User: Which surface of the bacterial 50S ribosomal protein L29 does this nanobody cover?
Target: MTMKLRKNDLLEIKKGGLTAIVAKLTQLQVERAKLAGLKMKNELKNLREPKVIRRAIAQLQTLISQVKEIK
Starting nanobody: QVQLQESGGGLVQAGSSLRLACAATGSSSGSSNMGWYRQAPGKQRGMVAIITYNGNTIYADSVKGRFTISRDNAKNTVYLQMNSLKPEDTATYYCHAFSLPSGGGGVRGDNYWGQGTQVTVSS

In silico complex, binder last:
Amino acid sequence: MTMKLRKNDLLEIKKGGLTAIVAKLTQLQVERAKLAGLKMKNELKNLREPKVIRRAIAQLQTLISQVKEIK
Amino acid sequence: QVQLQESGGGLVQAGSSLRLACAATGSSSGSSNMGWYRQAPGKQRGMVAIITYNGNTIYADSVKGRFTISRDNAKNTVYLQMNSLKPEDTATYYCHAFSLPSGGGGVRGDNYWGQGTQVTVSS
């Protein structure tokens, strides 16, 4: 399971419109909360995962702004 | 494979209410992210309201306070309650469902649209 969003990933999610973008954002925020819980229990194996997911969330928030402006 | 069936459209006077329903049928009844979109003649299809798999909602500014999206997971049905209808709400309303793969690893998902239901609001 990878949380990193590459250029092609953003293009694919954009094809699903706002429904898809919001869906992925919601999924990532649930995953972010899960990682925070693992970190508090000292069970987080990859300490870079929170940074990766934070960036992915920011990328999707930018996509929402772009879609709203074009419309 | 999922099919979406909209219902509840019609011709009403301004100020009236309507409730649209979108029933999901098919081989899968898993949680989906669902939304209502609308398209008037000569305009692009635009988002009206979205409800995510975990119940978060988003509304277009033009319908906030008048429209409410809700879900009945037992019936696999999403509703759009439309109050204080205006002539500018006249459009074909489409149900949209998008399901991400389990496990959260991918961005490709199943993308379903309904056939549309007409809402016409006269002055």

Reply: It covers a mostly helical patch running from the target's D9 to Q27. The patch offers nonpolar side chains at I13, L18, A20, V22 and A23, with polar groups at T19, K24, T26 and Q27. Numbering is sequential along each chain, with no antibody scheme applied. All structures and binding changes here are computed predictions, not observations.

User: Call the best design so far the template, beginning with this nanobody. In the first round, how does binding shift with F98I, G105N and G106I, all in CDR3?

Reply: Predicted binding shifts sharply downward. In the template, F98 rests against the target's I13 and A20, the G106 backbone hydrogen-bonds to its K24, and G105 grazes its N-terminus. The variant has no reliable pose, so its contacts are unknown. Losing the ring or the glycines' flexibility could be responsible.

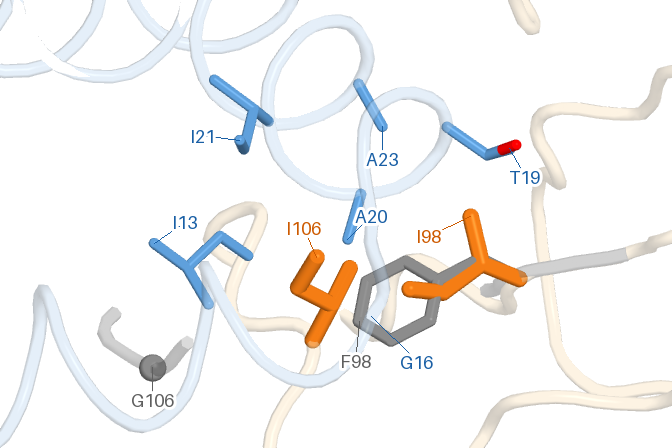
F98I and G106I overlaid on the template's pose near target I13, A20 and A23, with old side chains gray, new ones orange and target residues blue. Only one of the repeated predictions is pictured each time, with dashes for its possible hydrogen bonds; the text follows the consensus of the predictions, so the two can differ.

User: Evaluate Y53N with R108L against the template.

Reply: It is predicted to underperform badly. Y53 in CDR2 lies against the target's T26, while R108 in CDR3 only brushes its E12. Asparagine would cover less surface than tyrosine, but without a trustworthy pose neither mutation can be singled out.

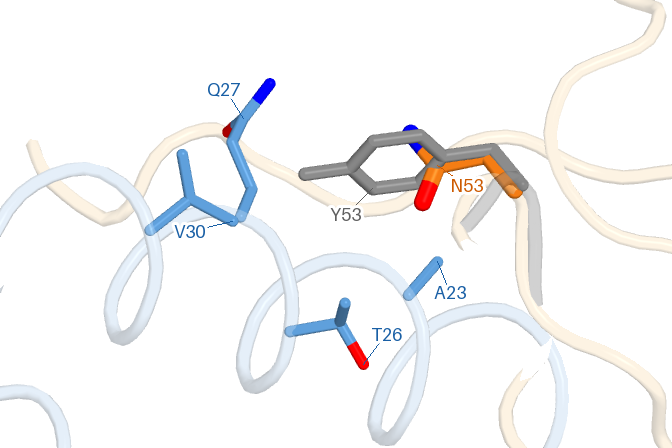
Y53N overlaid on the template's pose beside target T26 and Q27.

User: With I50S and F98V, would the complex be more or less stable?

Reply: Much less stable, by prediction. I50 in CDR2 meets the target's L18, T19 and V22, and F98 covers its I13 and A20. Both replacements are smaller, which plausibly strips away nonpolar contact, though the variant cannot be placed with confidence.

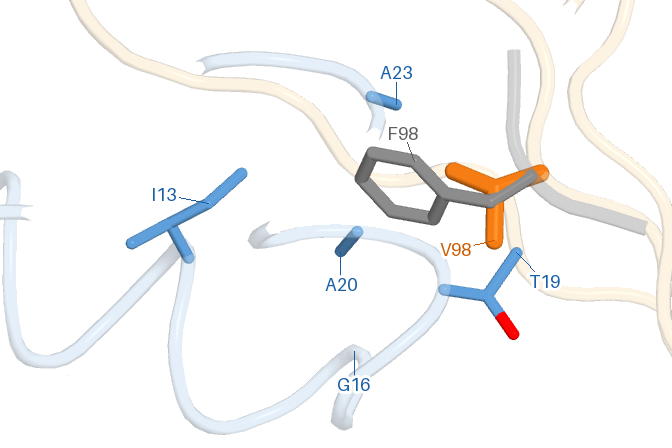
F98V overlaid on the template's pose near target I13 and A20.

User: Would you expect T52I and G105D to loosen the hold?

Reply: Yes, the predicted hold loosens. T52 in CDR2 touches the target's T26, and isoleucine adds bulk there. Aspartate puts a charge on a loop position that hardly meets the target. No dependable pose shows which matters.

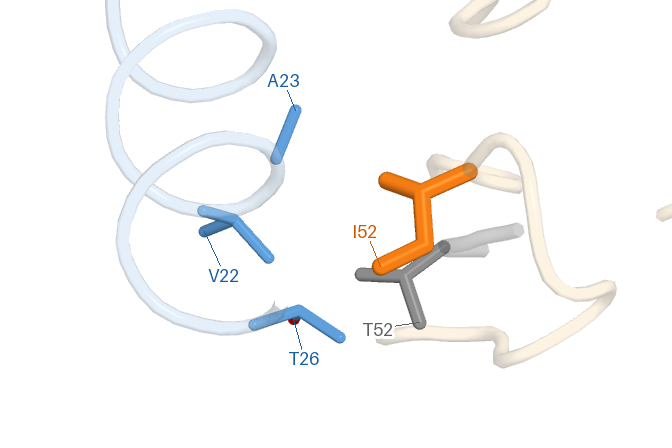
T52I beside target V22, A23 and T26.

User: How does binding shift with Y53L and F98L?

Reply: Steeply downward, in the prediction. These remove the rings facing the target's T26 and its I13 and A20. The new pose is uncertain, but nonpolar character alone seems insufficient at one or both sites.

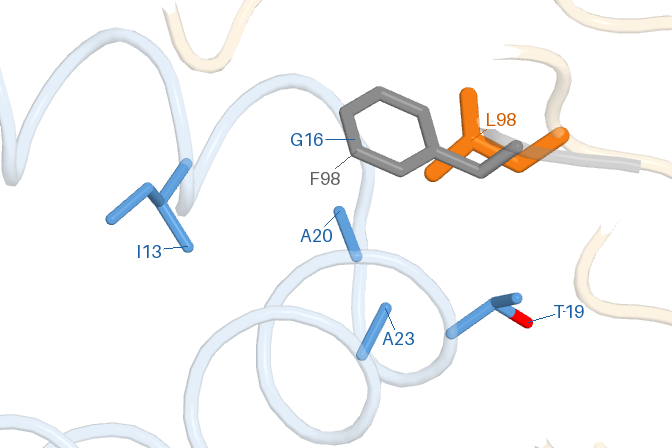
F98L near target I13, A20 and A23.

User: How does L100S with N111E compare with the template?

Reply: It is expected to fall far short. L100 in CDR3 spans the target's A23, K24 and Q27, a reach serine lacks. N111, later in the loop, skims the target's K15 and G16. Losing the leucine is a plausible cause, though no reliable pose supports that.

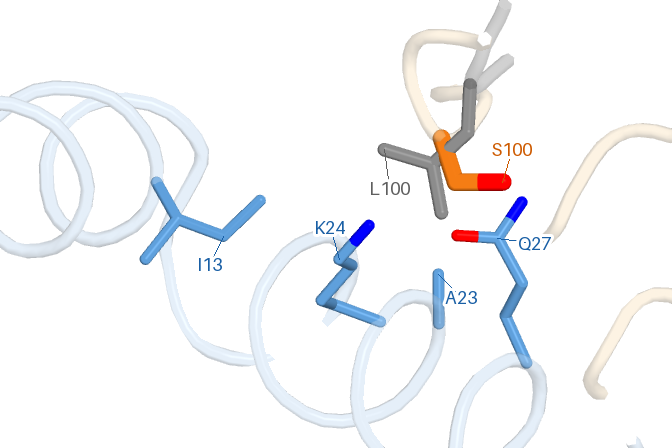
L100S overlaid on the template's pose near target A23, K24 and Q27.

User: Would M34N and F98I make the complex more or less stable?

Reply: The modelled complex is far less stable, with no convincing pose. M34 in CDR1 has only marginal contact with the target's T19, while F98I again removes the ring from its I13 and A20. That recurring loss makes position 98 a suspect.

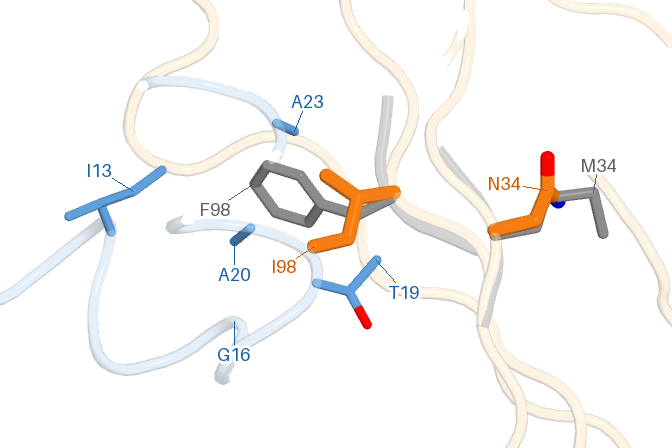
F98I and M34N overlaid on the template's pose near target I13, T19 and A20.

User: Would N33T, I58M and V107N loosen the hold?

Reply: No, the predicted hold is about unchanged. In CDR1, T33 keeps the contact with the target's A23 and adds its T19, which the binder's I50 lets go. M58 in CDR2 meets the target's V22 as isoleucine did. In CDR3, N107 stays against the target's D9 and I13, and trades valine's packing against K24 for hydrogen bonds to D9 and K24. Gains and losses may cancel, and the template stays.

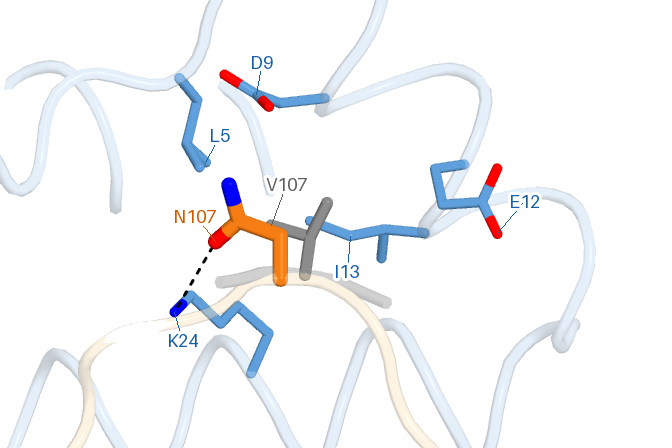
V107N among target D9, I13 and K24.

User: What shift comes with F98S and G103W?

Reply: Predicted binding goes down. Serine gives up the ring over the target's I13 and A20, while tryptophan adds bulk at a CDR3 glycine that scarcely reaches its M1. The pose is too uncertain to separate their effects.

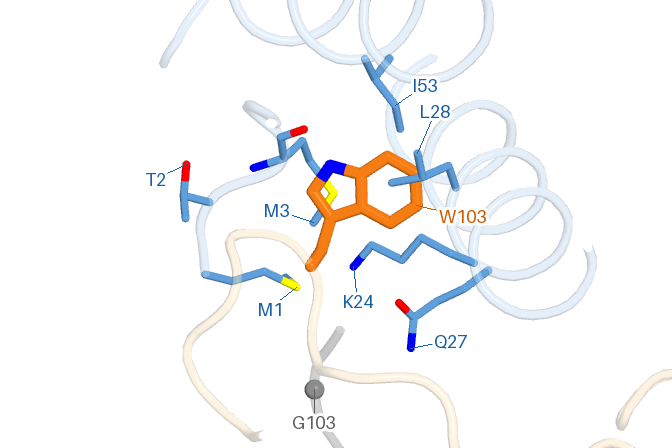
G103W overlaid on the template's pose near target M1, Q27 and L28.

User: Evaluate M34S with T52L.

Reply: It is predicted to do much worse than the template. Serine shortens a side chain that only grazes the target's T19, and leucine enlarges the one against its T26. Crowding at position 52 is possible, but there is no credible pose to check.

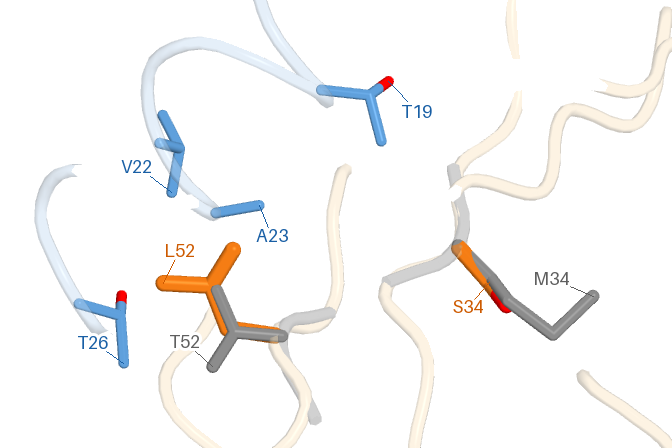
T52L and M34S overlaid on the template's pose near target T19, V22 and T26.

User: Is the complex more or less stable with T52E and R108H?

Reply: Considerably less stable, as computed. Glutamate brings length and charge to the contact with the target's T26, and histidine replaces an arginine within reach of its E12. Either could hurt, and the variant's position is unresolved.

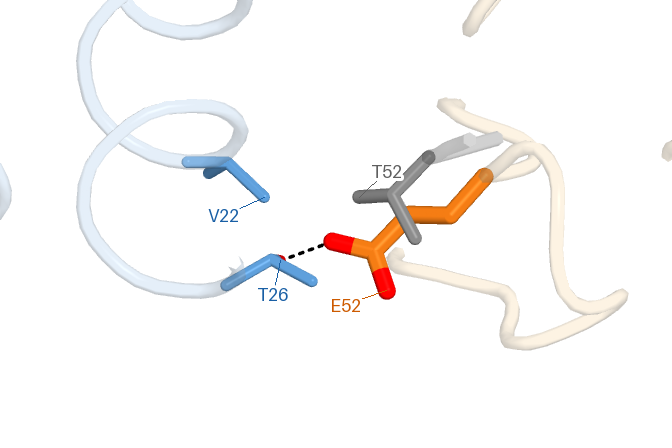
T52E beside target V22 and T26.

User: Would you expect F98Y and G103L to loosen the hold?

Reply: No, they are predicted to tighten it greatly, and this becomes the template. Y98 keeps an aromatic ring against the target's A20, leaving I13 and gaining T19 and A23. L103 lies along the target's Q27 and E31, where glycine offered no side chain. Those polar residues have carbon stems that a leucine can cover. Both mutations may contribute.

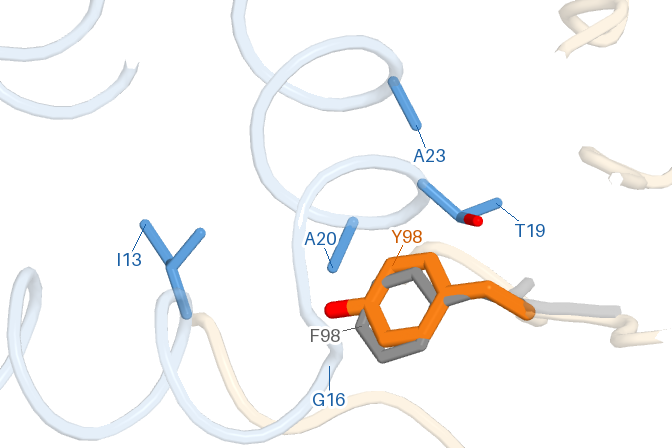
F98Y among target I13, T19, A20 and A23.

User: How does binding shift when N54W, Y98Q and L103I go into that template?

Reply: The prediction shifts far downward. Tryptophan enlarges a CDR2 position that just brushes the target's T26 and V30. Glutamine removes the ring from its T19, A20 and A23, and isoleucine changes the shape facing its Q27 and E31. With no reliable pose, the cause stays open.

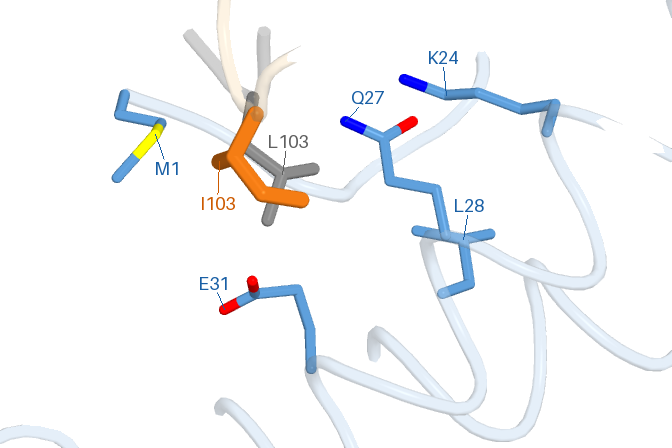
L103I near target Q27, L28 and E31.

User: How does Y98R with L103T compare?

Reply: It is expected to trail the template by a wide margin. Arginine brings charge to the target's small, nonpolar A20 and A23, and threonine has less reach toward its Q27 and E31. Both look like poor matches, though the pose is undetermined.

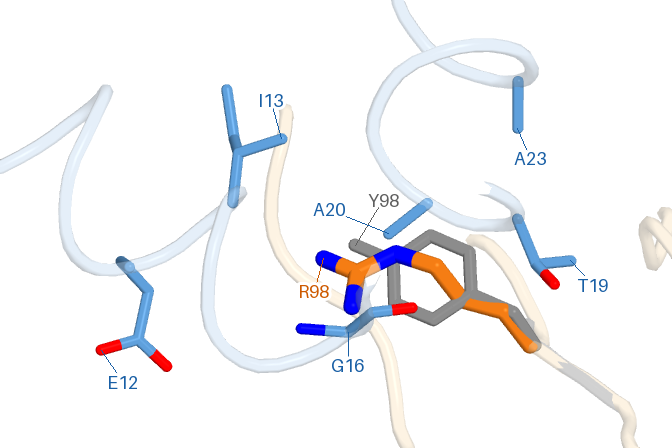
Y98R overlaid on the template's pose near target T19, A20 and A23.

User: Would N33M and V107Y leave the complex more or less stable?

Reply: Much less stable, according to the prediction. M33 extends from the target's A23 to T19 and V22, and Y107 keeps its D9 and I13 while swapping E12 for K24. Elsewhere, the binder's framework Y37 loses its hydrogen bond to the target's T19 backbone, and the binder's M47 and I50 leave L18. The added bulk may lever the nanobody off that end of the helix.

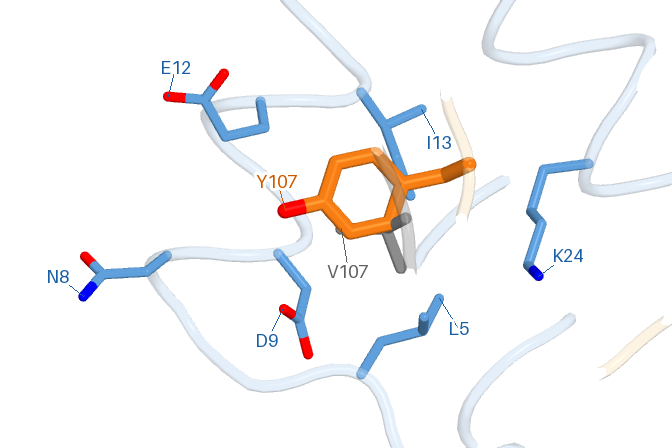
V107Y among target D9, E12, I13 and K24.

User: Would T52V and N111S loosen the hold?

Reply: No, the predicted hold tightens, and both are carried forward. V52 stays against the target's T26 and trades V22 for A23. The binder's Y53 gains a hydrogen bond to the target's Q27 backbone, while Y98 leaves A23. S111, like asparagine, only skims the target's G16. Valine keeps threonine's size while replacing its hydroxyl with a methyl, which may suit a spot where the larger replacements fared poorly, although none was tested alone.

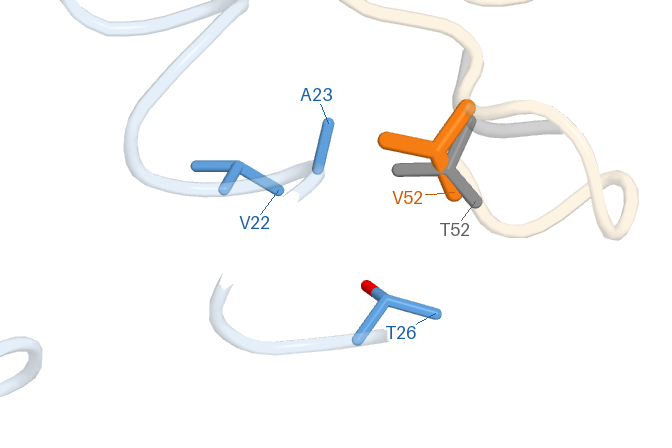
T52V beside target V22, A23 and T26.

User: Which way does binding shift with N56K and L103G?

Reply: Downward, by prediction. K56 in CDR2 stays peripheral, brushing the target's T26 and now Q29. Glycine gives up leucine's contacts with the target's M3, Q27 and E31, retaining just a faint touch on Q27. The binder's G104 gains a backbone hydrogen bond to the target's K24, apparently too little to compensate. This supports a role for L103, though the lysine may share responsibility.

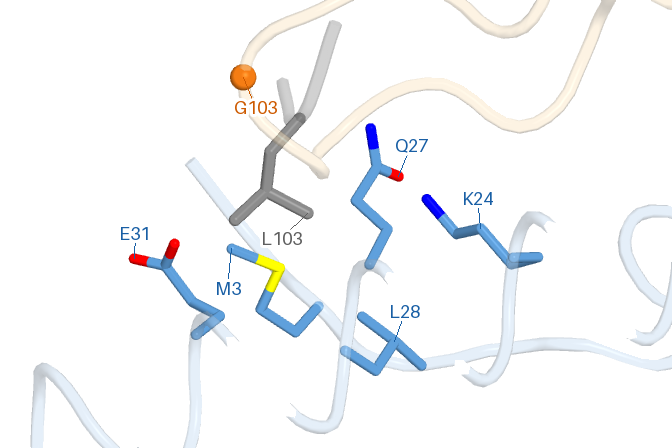
L103G near target M3, Q27 and E31.

User: Evaluate M34N, H96N and R108L together.

Reply: They are predicted to outperform the template and become the new one. N96 in CDR3 keeps histidine's hydrogen bond and packing with the target's T19 and adds a hydrogen bond to its G16 backbone. L108 trades arginine's salt bridge with the target's E12 for a fit against D9, E12 and I13. N34 remains marginal at T19.

Meanwhile, the binder's Y37 gains a hydrogen bond to the target's L18 backbone, V107 reaches its T2, and Y98 regains A23 while leaving G16 and T19. M34N and R108L both appeared in much weaker predicted binders earlier, so their companions or the template evidently matter.

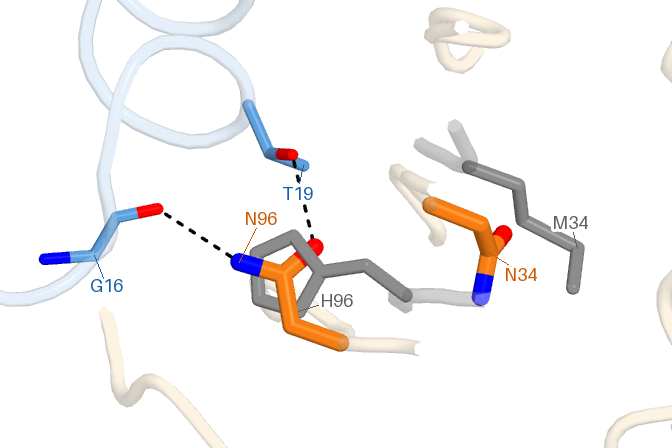
H96N and M34N near target G16 and T19.

User: With Y53R, L103T and G106A, is the complex more or less stable?

Reply: Far less stable, in the model. Arginine replaces a tyrosine that lies against the target's T26 and Q27 and hydrogen-bonds to the Q27 backbone. Threonine shortens the side chain over its Q27 and E31, and alanine may stiffen the loop near its K24. No dependable pose apportions the loss.

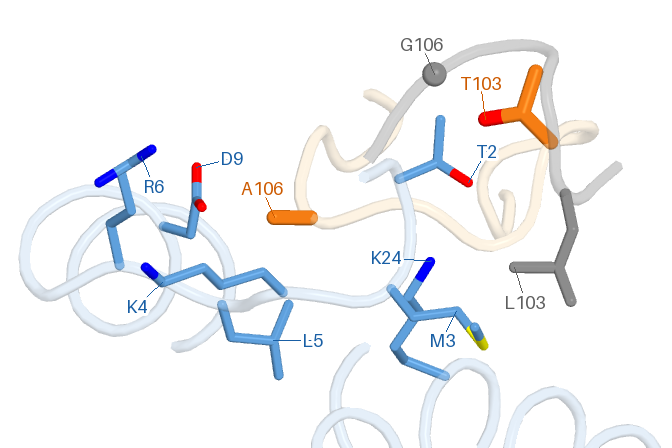
L103T and G106A overlaid on the template's pose, with target M3, D9 and K24 among the residues drawn.

User: Which design comes out best, and what does this target want from a binder?

Reply: The best carries M34N, T52V, H96N, F98Y, G103L, R108L and N111S. It is predicted to bind far better than the start, with a confidently modelled interface.
Final nanobody: QVQLQESGGGLVQAGSSLRLACAATGSSSGSSNNGWYRQAPGKQRGMVAIIVYNGNTIYADSVKGRFTISRDNAKNTVYLQMNSLKPEDTATYYCNAYSLPSLGGGVLGDSYWGQGTQVTVSS

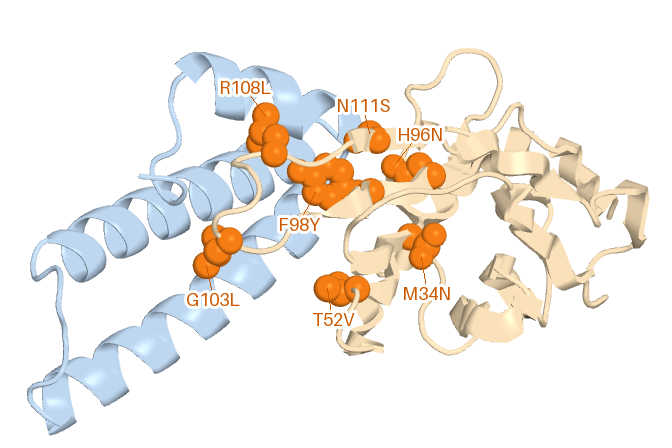
The final complex, with the target pale blue, the binder pale orange and side chains that differ from the start as orange spheres.

The predictions favor a binder that combines nonpolar cover along the helix with hydrogen bonds around the target's T19. The binder's Y37 and N96 supply those bonds, and its W113 bonds to the nearby K15 backbone. The binder's M47, I50 and I58 cover the target's L18 and V22.

Further along, the predictions favor an aromatic ring at binder position 98, over the target's A20 and A23. They favor a compact valine at 52 and tyrosine at 53 against its T26, and leucines at 100 and 103 along the stretch from A23 to E31. Leucine at 108 suits the patch around the target's I13 in this final setting.

They argue against losing the ring at 53 or 98, shrinking 50, 100 or 103, putting anything larger than valine at 52, and enlarging 33 and 107 together. Every round combined mutations, so these preferences are inferences from the pattern rather than isolated effects.